Side-chain changes in a minibinder against a Microbulbifer glycosyltransferase

An arginine stood out among the leucines of the binding site on the target, D-inositol 3-phosphate glycosyltransferase from Microbulbifer. All structures were predicted, and the binding outcomes were computed from their interfaces rather than measured.

Target sequence: MFKIAIDARPLSSPTAGIGRYTRALVERLVHHDYEWYLYSHRPLVDESGLGSNVSIRTGSVRADSLSTLFAQAVFPVWARKDGIELFWSPRHHLPLLLGGAVAKVLTVHDLVWRHFPETMSRPGLLLERLLMPASIQSASSVIAVSNSTAEELRDAYPQECHKVTTVLEAPFLSPSQATSFGDYFLFLGTLEPRKNLQRLLEGYARYCSRVRAPLTLKICGAKGWGLPELERLLVQLGLEKKVELLGYLSDDALPGLYAGARALLMPSLYEGFGLPIVEAMSQGTPVLASRRGAMMEVAGDGGVLVDPESCEEIASALVTLSEDMSLVETLQEKASIRAGQFSWDNAAEQTLALFESLLSEHVTTTR

Starting binder, 80 residues: MADLIDEFIDAFFNIVERFDDDDDDDDDDDEEEYEEALEVFLDALEKVLEKFPGNIDQLYKLIPKYFADRMDRFVDDDDN

In silico complex, binder last:
């Protein structure tokens, strides 16, 4: 029985993206007949439901800022002691010292460090600059979460392009009861420059001036730092009574929030996949998405596409989504159909098939 | 160039050697020590990255050798 190790650090910290990705795949993968080893710098949040074929190794490093250095130093030691034959990192870095006998798989969620380095912390940027290129070079295979991210990887690392395989993400949230058309616009995510919230709000202000009864915009996600800046921007644009700040909502509340929206608004400048797009579409909610990259790819026919740098296109799309109910009905149907093309079961099957192919090659080429 | 890589590797292992201290459970002050050691490591890493501004293949060839020597001693000490 082959021994497969997973960098399970995403399962030790509550994260919206990589943590959900890792959990969705691990829960499905560990039902297969392999010896699975989950490695983390600290205890996992939830160890329940794991079979006897799963072993867990954790450290006691409380600071998440040290987790990457812990993985680089300790995971190779654990992998050697456990006799690991394949190592999968569901995040951007492989331990560089795993050695040539271990088949290595890396998942790349985005290339933010190349597009928006100024939005990253100093430790994050420096470690990404060191470790991501090295990880891609040392990997046996690289999983990209979208065809757009796969194309970016092939362009950035042309000597490694043969290693890149697309495995799409999928919606995580359970369906809720559908509403007719929704009565608000929704923005969901962190408040960072690549999410383009300032241009979204400028476009929304133009929309509000053009329609008699504008739909409310609900903003979910932001708390703490950045909230005073957002509130000042709302005052400057005259939007205090038209924008509702929801803060951070639990996963239990999100399906209803998506399902109640006329549209999810995601005019980001850059995304590796754009998970909120597929979450909204899985609730039958159309999207306003950027006409670029992964956002255009994932939205498909389920949304209205805009130039994210054009406040005018954003405003015009909002008017259309507010007033053209025949289009909204069509987009709701297309969003549901598009969302059905994404499946964590398929993602797990594709990921496992990749592991099995590498393990077969590893045995054939004499370990 | 080797001096910068040595400094980077030393800073890395100054942090890593503290991960194996199983008997030091009451380490409320250790977070400050880790933050100071992390800053030294980041300064050293930044200097190395500045010397490899577009092609770091030479760095990638050297780092595993330096790590392997130190990791061998690290593994051997773990058995003691």

That arginine, target R122, formed salt bridges with E39, D43 and E46 of binder helix 2, whose hydrophobic residues covered target L66, L69, L126, L127 and L130. Binder helix 1 lay over target L69 and A73, and helix 3 reached target L97 and P133. Each mutant was made from and compared with the reference, the best design up to that point.

1. Y34R, in helix 2, left predicted binding about the same and was not kept. Arginine rested against target L66 as tyrosine had, suggesting that its aliphatic stem could stand in for the ring.

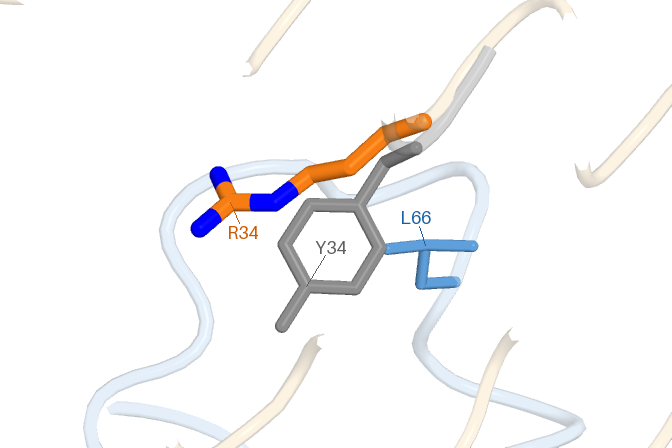
Y34R is shown with the old side chain in gray, the new one in orange and target L66 in blue. The close-ups each come from a single predicted structure, whose polar contacts are dashed; the text goes by what most predictions agree on, which may be fewer bonds.

2. F19V, L45H and Y60F together scored far below the reference and were discarded. Binder F19 had covered target V61, L66, L69 and F70, binder L45 had met target L126 and L130, and binder Y60 had hydrogen-bonded to the target backbone at L130 and A134. The mutant could not be placed reliably. Lost bulk, added polarity among leucines or the missing hydroxyl could each have contributed.

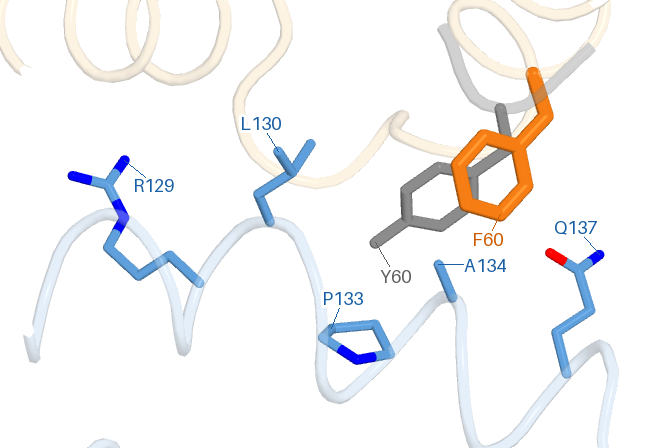
Y60F is laid onto the earlier pose near target L130, P133, A134 and Q137.

3. With L38F, in helix 2, the modelled interaction got stronger. Leucine had contacted only target L66, whereas phenylalanine also reached S65, L69 and P123. The larger ring probably filled space between these two stretches of the target. This mutant became the reference.

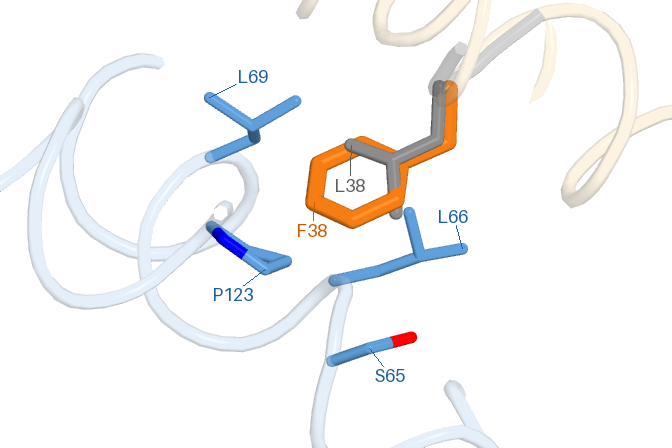
L38F is shown with target S65, L66, L69 and P123.

4. L59A, in helix 3, was predicted to weaken binding greatly and was dropped. Leucine had only grazed target L130, and alanine made no persistent contact, while binder D27 gained one with target R62. These contacts did not explain so large a loss; the leucine may have supported the binder's own fold.

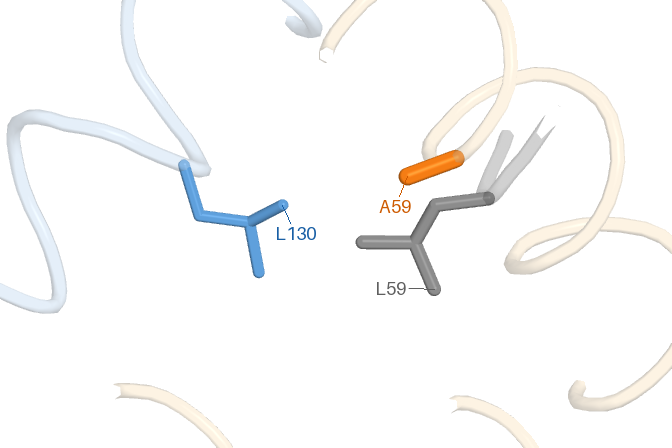
L59A is shown beside target L130.

5. The P64V mutant was predicted to bind more tightly and became the reference. Proline, in helix 3, had made no consistent contact, but valine settled against target L96. Binder I63 also gained contact with target L130, although binder Y60 lost its hydrogen bond to that residue's backbone. Added hydrophobic packing, perhaps with a more regular helix, appeared to outweigh the lost bond.

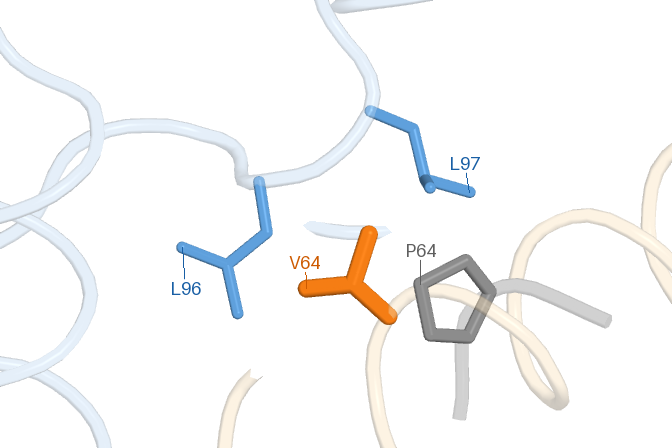
P64V is shown with target L96 and L97.

6. For A68P with V75T, both in helix 3, the predicted effect was strongly negative, and neither was kept. In the reference, binder A68 only brushed target L97, and binder V75 had no stable contact. No dependable binding arrangement emerged for the mutant. Proline may have disrupted the helix, but its effect was not separated from that of threonine.

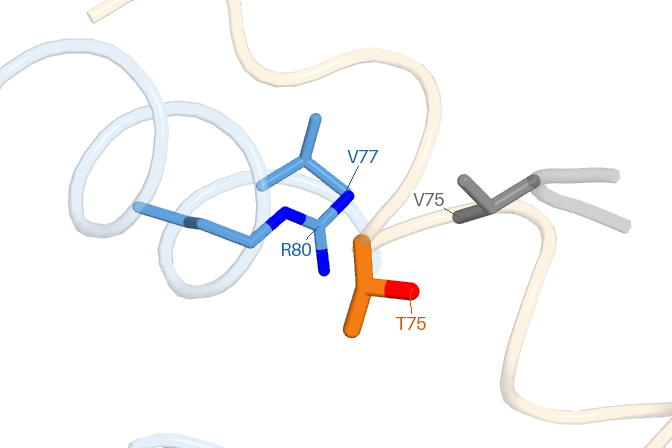
V75T is laid onto the earlier pose near target V77 and R80.

7. E31T, in helix 2, scored about level with the reference, which stayed in place. Neither glutamate nor threonine engaged the target steadily, consistent with a position peripheral to the interface.

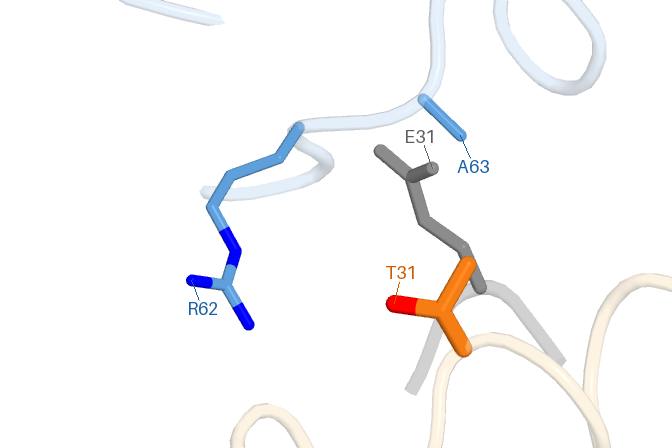
E31T is shown with target R62 and A63.

8. M71W, in helix 3, had an essentially neutral predicted effect and was not adopted. Tryptophan retained methionine's contacts with target A73 and L97, added P76, V77 and R80, and hydrogen-bonded to the A73 backbone. Why this wider footprint brought no benefit was not evident from the contacts.

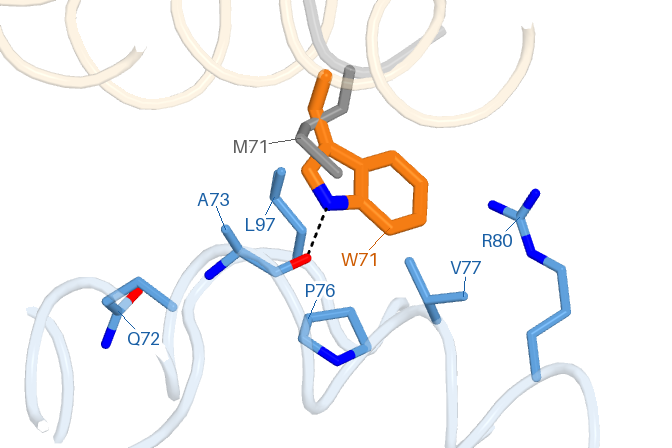
M71W is shown with target A73, P76, V77, R80 and L97.

9. The mutant carrying D22E and F41H was predicted to bind far more weakly and was set aside. Binder D22, in a loop, had scarcely reached target S60, whereas F41, in helix 2, had lain against target L69 and L127. The mutant's placement was uncertain. A polar histidine plausibly suited those leucines poorly, although neither change was tested alone.

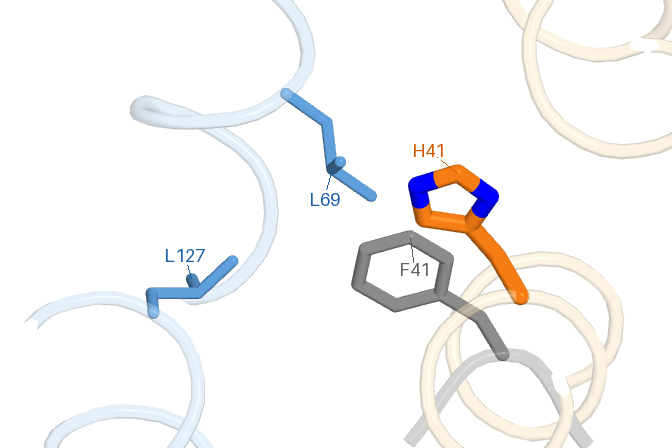
F41H is shown with target L69 and L127.

10. E31D left the modelled interaction about as strong as before and was not carried forward. Aspartate formed a salt bridge with target R62, where glutamate had made no lasting contact. Such a pair may add little at the rim of an interface, where water competes for both charges.

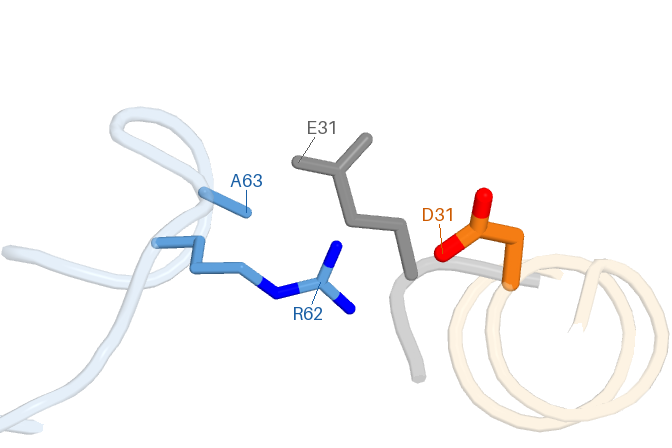
E31D is shown with target R62 and A63.

11. V75A and D78Y together were predicted to strengthen binding, and both entered the reference. Neither old residue had held a steady contact. Alanine, in helix 3, now met target V77, and tyrosine, in the following loop, met target V74. Binder I56, D57 and V64 also gained contacts with target L130, Q137 and L97, respectively. Helix 3 may have seated more closely, but neither change could be credited individually.

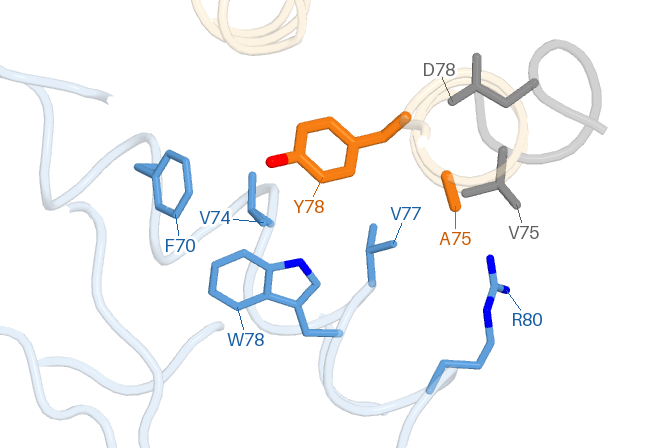
D78Y and V75A are shown near target F70, V74, V77, W78 and R80, with the old binder laid onto the new pose.

12. L42P made the modelled interaction much weaker and was rejected. Leucine had packed against target P123 and L126, and the mutant yielded no trustworthy model of the complex. Proline, which lacks a backbone amide hydrogen, probably distorted helix 2 as well as removing that packing.

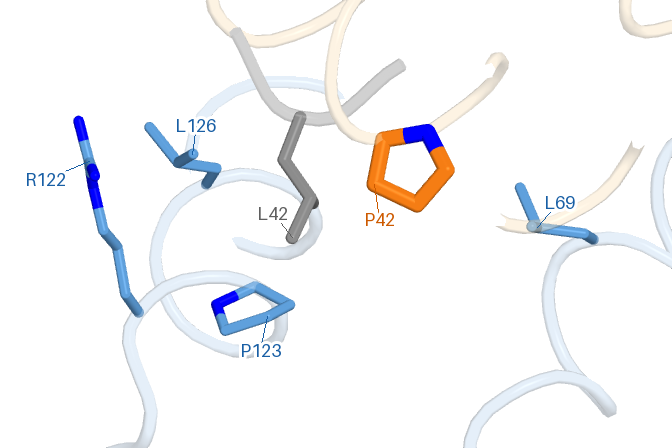
L42P is laid onto the earlier pose near target L69, R122, P123 and L126.

13. V48A, E50D and F67M together scored above the reference and were kept. In helix 2, position 48 had no persistent target contact before or after, while D50 formed a new salt bridge with target R129. In helix 3, methionine preserved phenylalanine's contact with target L97. Binder V64 regained target L96, but binder F38, D57 and Y60 lost contact with target L69, Q137 and L96, respectively. The salt bridge may have helped, though no mutant isolated it.

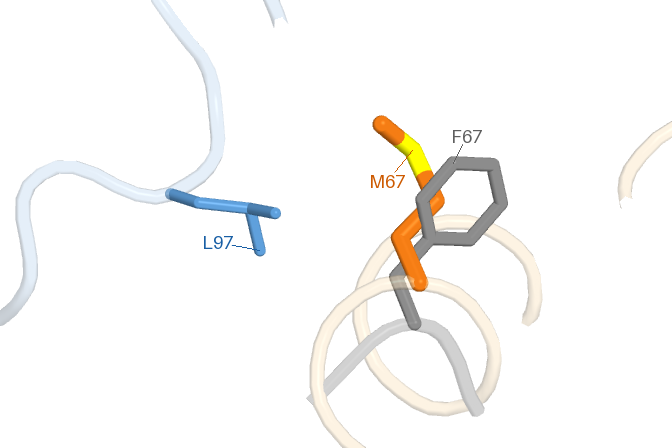
F67M is shown beside target L97.

The best design overall was mutant 13, which carried L38F, V48A, E50D, P64V, F67M, V75A and D78Y. It was predicted to bind far more tightly than the starting binder, and its interface was modelled with confidence.

Final sequence: MADLIDEFIDAFFNIVERFDDDDDDDDDDDEEEYEEAFEVFLDALEKALDKFPGNIDQLYKLIVKYMADRMDRFADDYDN

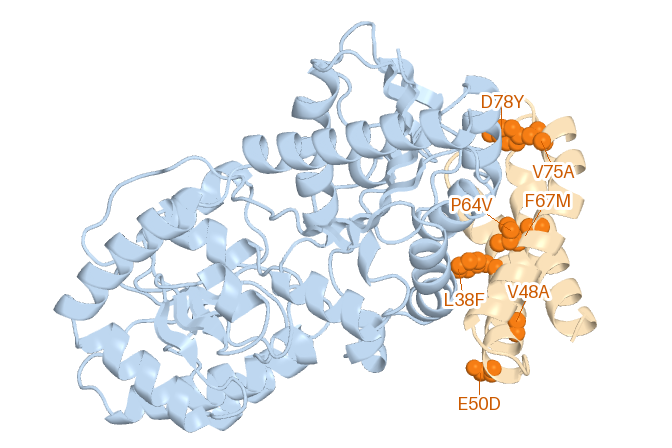
The final complex is shown with the target in pale blue, the binder in pale orange and side chains that differ from the start as orange spheres.

The predictions favored broad hydrophobic coverage of this target. Binder F12, I15, V16, F19, F38 and F41 covered the patch around target L66, L69 and A73, with phenylalanine preferred to leucine at 38. Aliphatic binder residues L42, L45, L49, I56 and I63 covered the stretch from target P123 to L130, and binder Y60 hydrogen-bonded to target Q137. Nonpolar side chains at binder 64 and 67 suited target L96 and L97, while a small residue at 75 paired with an aromatic one at 78 suited target V77 and V74. Acidic residues at binder 39, 43, 46 and 50 complemented target R122 and R129.

The predictions disfavored proline within the binder's helices, truncation of binder L59, and combinations that put histidine against the target's leucines. Extra contacts alone, whether from a salt bridge at binder 31 or a tryptophan at 71, brought no predicted gain.